# Reshaping a nanobody interface on a bacteriocin immunity protein

The target was a bacteriocin immunity protein from Lactiplantibacillus, or possibly one domain of it. The site lay on a largely helical surface and took in a short loop between helices.

The target sequence: MCNVKSEVQGIIQDLYQELAPTAANQEIRAALLKAHQQLKQAPQLDHALIKRLTNDVTYNIFTKQLRLTPTENLLVSELLSVSHRLSA

The starting binder, a nanobody (VHH): EVQLVESGGGLVKPGGSLRLSCAASGFTFSTYAMAWFRQAPGKEREFVSAILYSGDTQYADSVKGRFTISRDNAKNSLYLQMNSLRAEDTAVYYCAALDLYSADPNIIYWGQGTLVTVSS

Predicted structure:
Amino acid sequence: MCNVKSEVQGIIQDLYQELAPTAANQEIRAALLKAHQQLKQAPQLDHALIKRLTNDVTYNIFTKQLRLTPTENLLVSELLSVSHRLSA
Amino acid sequence: EVQLVESGGGLVKPGGSLRLSCAASGFTFSTYAMAWFRQAPGKEREFVSAILYSGDTQYADSVKGRFTISRDNAKNSLYLQMNSLRAEDTAVYYCAALDLYSADPNIIYWGQGTLVTVSS
């Protein structure tokens, strides 16, 4: 539980730092920041928050047709892996 | 190699229904987020719908309530049920796949498209 929350927080922080502050990345960066703030406020890991974040990230990758760097792609894939584990 | 082949397009009258299929091969289907896009003549390709590996779905506002996306992981297939079709739904419809588990730069794979024409 604590290990998974810390894992997610680290992924969110790293991905936010890797994504350049461009117009194309703006919505993903905003979603990451919002998720970061909500996780800090929550007494327990909110599985629904992580699911919403992964949905938002995936939606923006498709709708903006983004090409992620290898580092960014790895971080997104790690986030989805955690989200999948939480949904199991 | 990744292959996506769309089918099910055709001519239909306004108010009609069509079901599009996308047959996928060359990858582990269940690890990809899948989507439908469309492109009308003279317009940019636009998002229609997506389904995540978790089963969660997303829709463009213009198609909510009329279109339903689904996937069958056992058949490696993606579907789009289109109801209450309108003239503005006329477009070439594309199946798209995004590999979010790879360490490689993400690539959206595209099919060749299937034409949907909604006309009286």

Numbering runs sequentially along each chain and follows no antibody scheme. Every structure and binding outcome here was predicted by computer, and none was measured.

In the starting model, the target's F62 was surrounded by the binder's A33 and A35 from CDR1, F37 from the framework, A50 from CDR2, and L98 and I108 from CDR3. On one side, CDR2 met target K51, N55, T58 and Y59. On the other, CDR3 followed the target's Q65 to L68 loop and the helix carrying N73 and L80. Each mutant was made from the incumbent, meaning the best design up to that point, and compared with it.

## CDR2 and the surroundings of target F62

When L52→R was applied, predicted binding weakened sharply. The CDR2 leucine had rested against target N55 and T58, and with arginine there the binder could not be placed reliably. A long, charged side chain may have been hard to accommodate against that helix, although no trustworthy pose was available to show it. The starting design remained the incumbent.

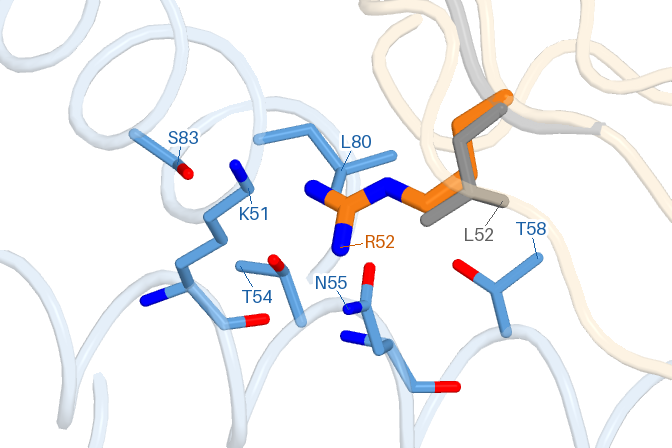
L52→R laid onto the earlier pose, with the old side chain gray, the new one orange, and target residues including N55 and T58 blue. In every panel, a dashed line is a polar contact in that particular model; the discussion ignores those that don't recur across predictions.

Against the incumbent, Y53→K + I108→W was predicted to give a far better binder. In CDR2, Y53 had touched target L80, whereas the lysine found no lasting partner. In CDR3, the tryptophan kept the isoleucine's contacts with target F62 and Q65, reached I61, and hydrogen-bonded to the backbone of L66. Binder F47 and L52 also closed on F62, while L98 lost it and I61. The broad indole looked the likelier source of the gain, but this mutant could not separate the changes. Both were carried forward.

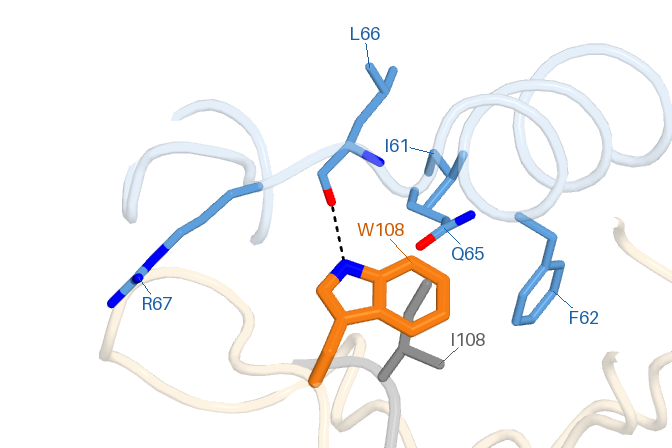
I108→W beside target I61, F62, Q65, L66 and R67.

Next came A103→L, and the modelled result was a looser binder than the incumbent. This CDR3 alanine had only grazed target P70, and the leucine lay against L74. An added hydrophobic contact would ordinarily look useful, so the contacts did not explain the loss. Alanine stayed.

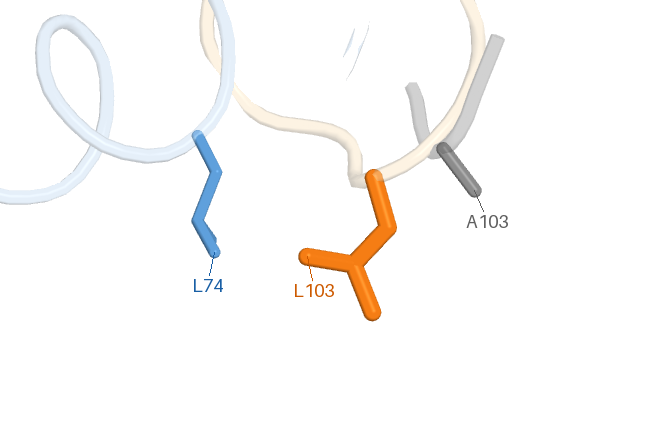
A103→L beside target L74.

Relative to the incumbent, W108→F made a roughly equivalent binder in the prediction. Phenylalanine still covered target I61, F62 and Q65, though it had no ring NH to offer the L66 backbone, which binder N106 engaged instead. This suggested that the aromatic surface mattered more than the indole's hydrogen bond. With nothing gained, tryptophan was retained.

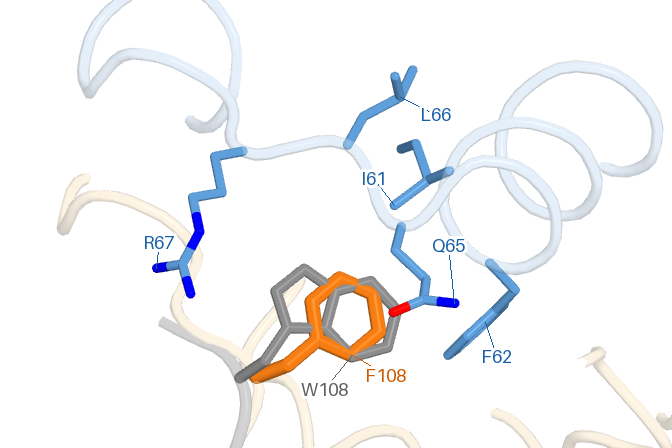
W108→F with target I61, F62 and Q65 to R67.

## Along the target's helices and connecting loop

Binding was computed for Q58→R, which hurt it badly. The CDR2 glutamine had hydrogen-bonded to target T58 and the backbone of N55 while lying against T58 and Y59. Arginine touched N55 and Y59 but made neither bond. The compact amide, able both to donate and to accept, probably suited this polar patch better than a longer cation did, and it was kept.

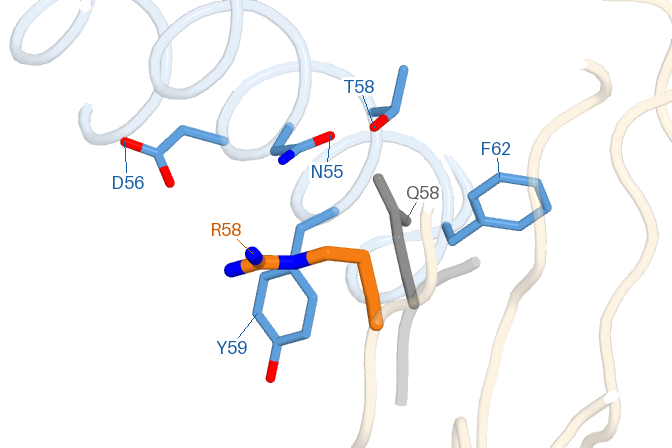
Q58→R among target N55, D56, T58, Y59 and F62.

The predicted interaction of the Y101→W + W108→I mutant lost a great deal of strength against the incumbent. At CDR3 position 101, either ring met target L80. At 108, isoleucine held only Q65, giving up I61, F62 and the bond to L66, and binder D99 also lost its backbone hydrogen bond to target N73. The contacts cast suspicion on position 108 without clearing W101. Neither change was kept.

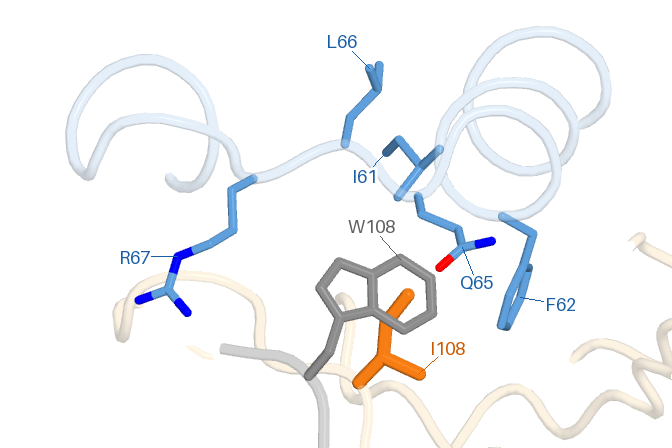
W108→I near target I61, F62, Q65 and L66.

When A50→H + Q58→W was introduced into CDR2, the modelled hold on the target weakened. Histidine preserved the alanine's contact with target F62 and added a hydrogen bond to T58. Tryptophan, like arginine before it, lay against N55 and Y59 without the glutamine's hydrogen bonds. The histidine may have partly replaced what was lost, but it was never tried alone. The pair was dropped.

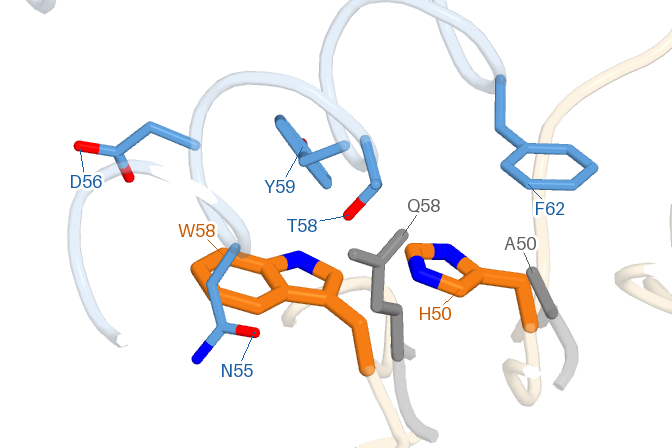
A50→H + Q58→W with target N55, T58, Y59 and F62.

Against the incumbent, N106→D + W108→F was predicted to leave a far poorer binder. In CDR3, N106 had run alongside target R67 and L68, hydrogen-bonding to the L68 backbone. Aspartate traded that arrangement for a salt bridge with R67, while phenylalanine lost the bond to L66. Binder L100 and Y101 also slipped off target I61 and L80, respectively. Since W108→F alone had been neutral, the aspartate or the combination was implicated, and the new charge pair apparently could not make up the loss. The incumbent stood.

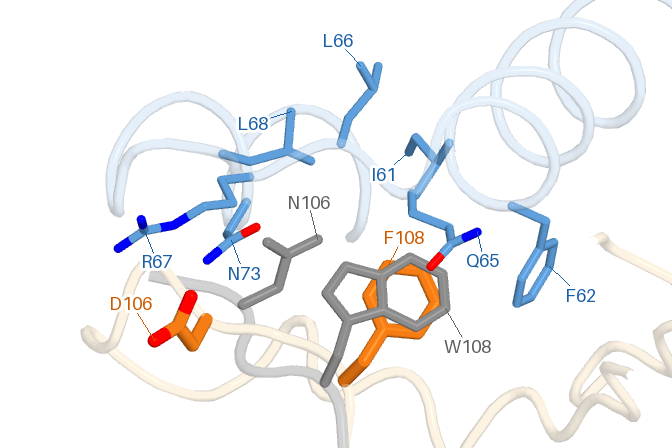
N106→D + W108→F with target I61, F62, Q65 to L68 and N73.

The next change was D104→N, and it gave a tighter predicted binder than the incumbent. The CDR3 aspartate had only brushed target P70 and N73, whereas the asparagine residue made a backbone hydrogen bond to N73. Because the bond involved backbone, the benefit may have been indirect, with removal of the charge letting the loop settle. This mutant became the incumbent.

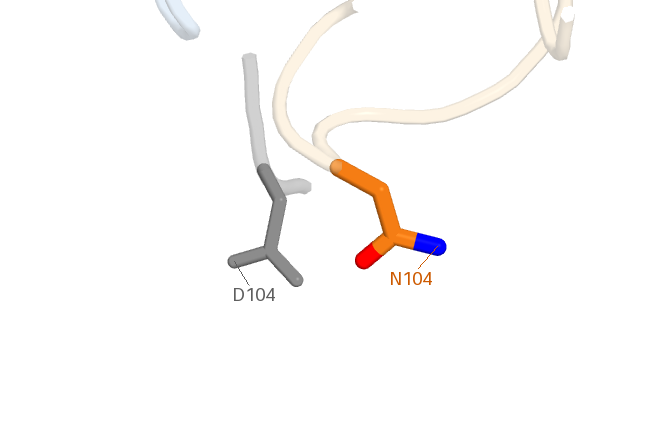
D104→N, with no target residue near enough to be drawn.

Relative to that incumbent, L52→N + N104→Q made a much poorer binder in the model. Glutamine at 104 preserved the backbone bond to target N73. At 52, however, leucine had been touching target F62, and asparagine made no stable contact. Binder Q58 also stopped resting against target T58. Loss of hydrophobic cover on F62 was the simplest reading, though a cost from Q104 could not be excluded. Both changes were discarded.

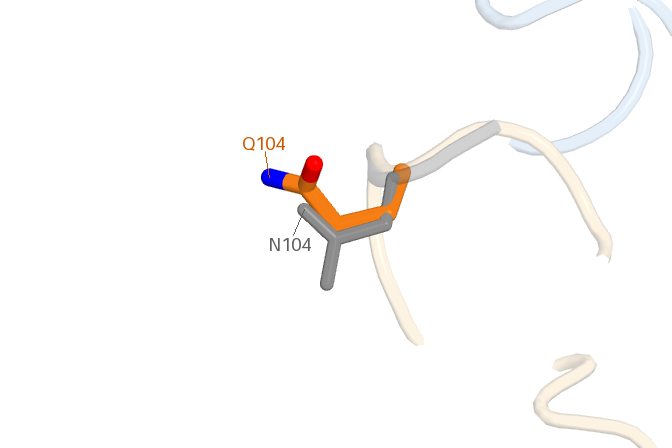
N104→Q, with no target residue within drawing distance.

## CDR3 against the target's loop

Binding was computed again for W108→F, now alongside N104, and the change neither helped nor hurt appreciably. The smaller ring stayed on target F62 and Q65 but lost I61 and the L66 bond. Binder L98 and L100 both picked up F62, perhaps compensating. Tryptophan remained in place.

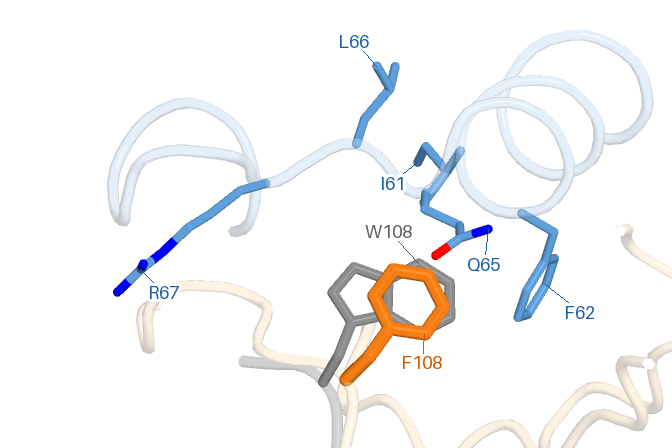
W108→F beside target I61, F62, Q65, L66 and R67.

The modelled interaction of the W108→I mutant fell far below the incumbent's. Where tryptophan had spanned target I61, F62 and Q65 and bonded to L66, isoleucine held nothing consistently. The backbone pairing of binder N106 with target L68 disappeared too. This reversal, which was not kept, isolated position 108 and supported the idea that the tryptophan had contributed to the earlier gain. Hydrophobicity without a flat ring seemed insufficient.

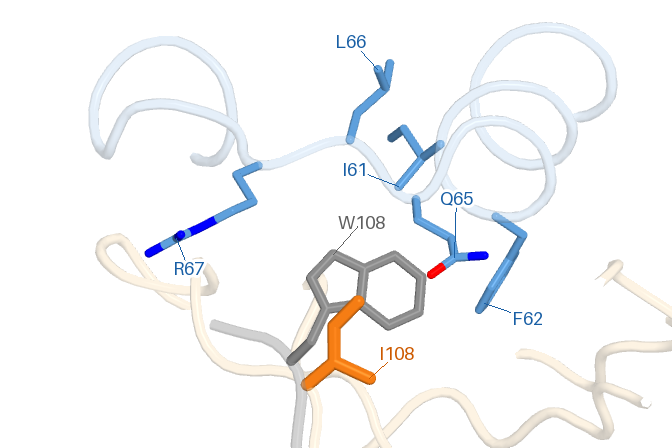
W108→I with target I61, F62 and Q65 to R67.

When N106→D was applied alone, predicted binding weakened. Aspartate touched target L68 and N73 and hydrogen-bonded to N73, but gave up the asparagine's contact with R67 and its bonds to the L68 backbone. No salt bridge formed this time. A carboxylate cannot donate a hydrogen bond as an amide can, which may have made it a poorer partner for exposed backbone. Asparagine stayed.

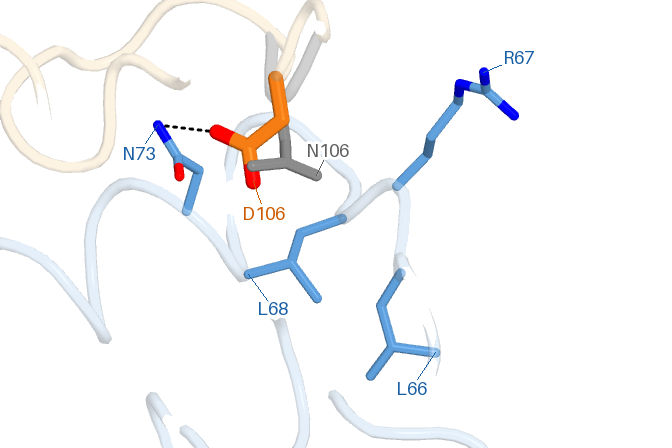
N106→D near target L66, R67, L68 and N73.

Against the incumbent, N106→H was predicted to give a poorer binder. Histidine reproduced the asparagine's contacts with target R67 and L68, backbone hydrogen bonds included, so the contacts offered no explanation. Preserving those bonds was evidently not enough, and the change was set aside.

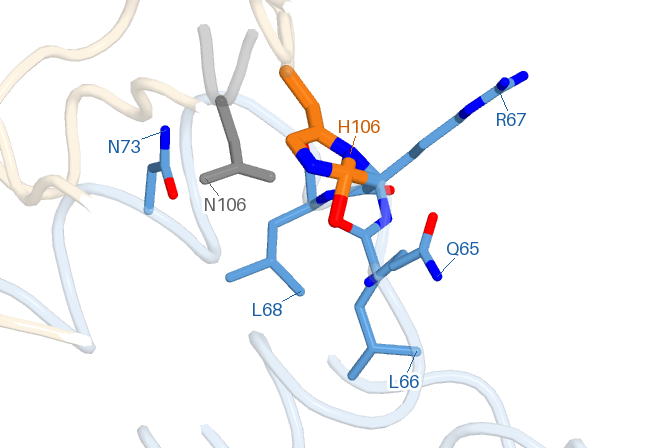
N106→H alongside target Q65 to L68 and N73.

Then came W108→N, computed to be a far looser binder than the incumbent. The small amide sustained none of the tryptophan's contacts with target I61, F62, Q65 or L66, and binder N106 lost its packing and backbone pairing with L68. Binder L98 and L100 gained contact with F62, as they had in the last phenylalanine mutant, but without rescuing the prediction. The aromatic ring therefore seemed to be the essential feature, and W108 was kept.

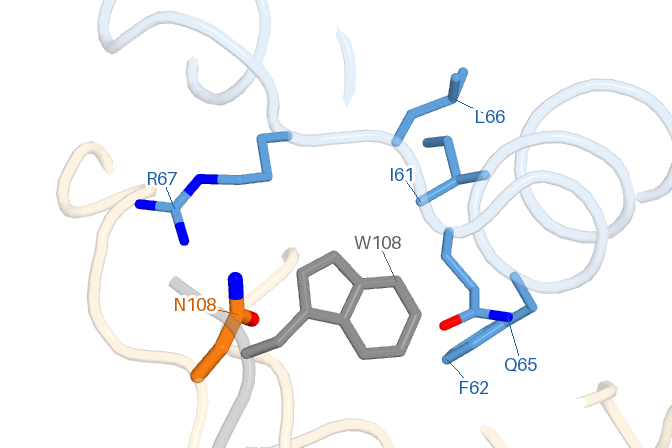
W108→N near target I61, F62, Q65 and L66.

## The hydrophobic patch and its rim

Relative to the incumbent, L100→S made a far poorer predicted binder. This CDR3 leucine had bridged target I61 and L80, and with serine the model found no dependable binding mode. A small hydroxyl side chain presumably could not fill that nonpolar space, although the missing pose left this uncertain. Leucine was retained.

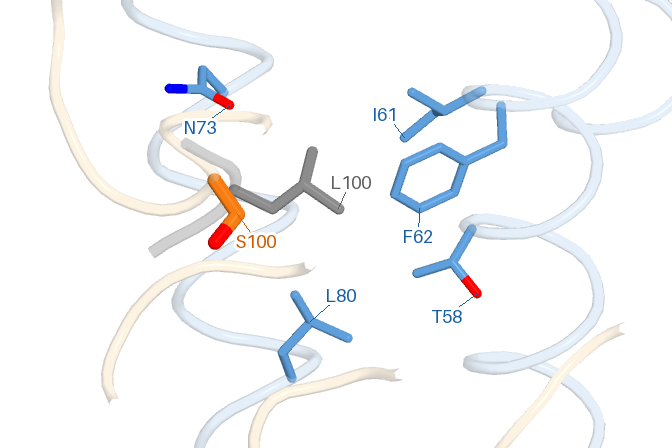
L100→S among target T58, I61, F62, N73 and L80.

Binding was computed for L52→V, which hurt it severely. Valine lost the leucine's contact with target F62 and found no other. Farther away, binder R45 lost a hydrogen bond to target Q65, and N106 loosened from R67 and L68. Valine is hydrophobic but shorter and branched nearer the backbone, so position 52 appeared to need leucine's reach and shape as well as its nonpolar character. The incumbent was unchanged.

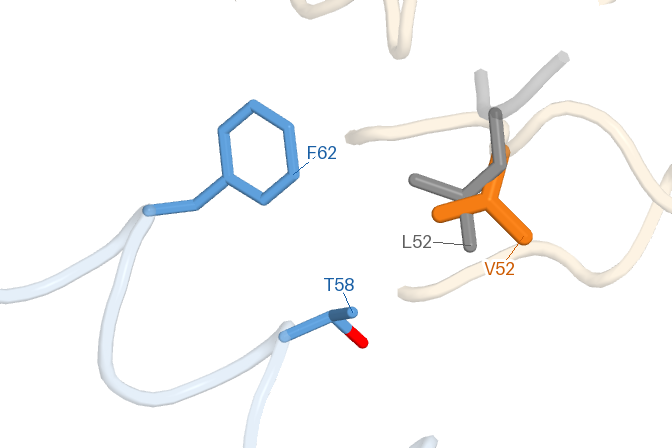
L52→V beside target T58 and F62.

The predicted interaction of the I107→N mutant gained strength over the incumbent. This CDR3 isoleucine had made no persistent target contact, and asparagine only skimmed R67, while framework F37 gained contact with target F62. A polar residue may have suited the rim better or let its neighbours settle, but so faint a direct contact explained little. The change was carried forward.

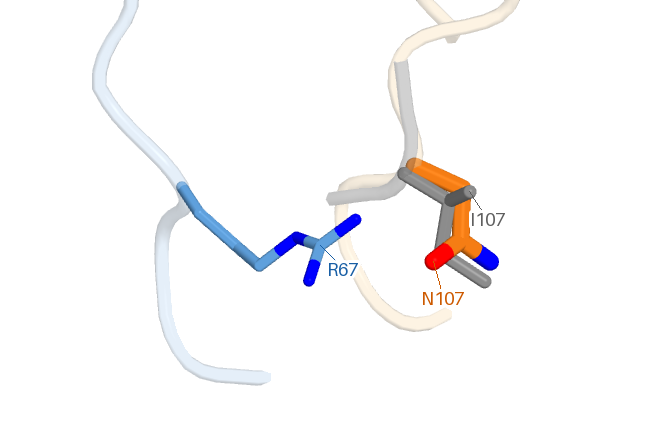
I107→N beside target R67.

## The whole interface

The best design overall carried Y53→K + D104→N + I107→N + I108→W. It was predicted to bind far better than the starting nanobody, with a confidently modelled interface.

Its sequence: EVQLVESGGGLVKPGGSLRLSCAASGFTFSTYAMAWFRQAPGKEREFVSAILKSGDTQYADSVKGRFTISRDNAKNSLYLQMNSLRAEDTAVYYCAALDLYSANPNNWYWGQGTLVTVSS

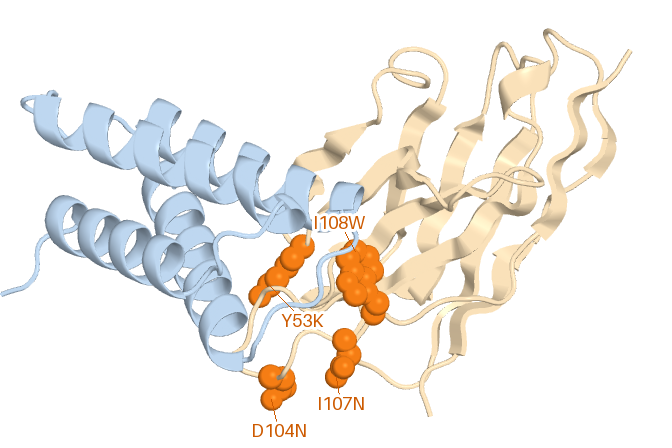
The final complex, with the target pale blue, the binder pale orange, and side chains that differ from the start as orange spheres.

The predictions favored a hydrophobic enclosure for target F62, built from binder A33, A35, F37, F47, A50, L52 and W108. Position 108 called for an aromatic ring, with tryptophan and phenylalanine about equal and isoleucine or asparagine far behind. Leucine was preferred over every alternative tried at 52, and over serine at 100, which faced target I61.

Around that core, the predictions favored neutral amides: glutamine at 58 to hydrogen-bond with the helix around target N55 and T58, asparagine at 106 against the loop at L68, and asparagines at 104 and 107. The salt bridge from binder D56 to target K51 was present at both start and finish but went untested, and K53 was never assessed alone.

The models argued against shortening those leucines, putting arginine at 52 or 58, enlarging A103 to leucine, or placing aspartate at 104 or 106 or histidine at 106. A new contact or salt bridge did not by itself signal better predicted binding, especially when it displaced hydrogen bonds to the target's backbone.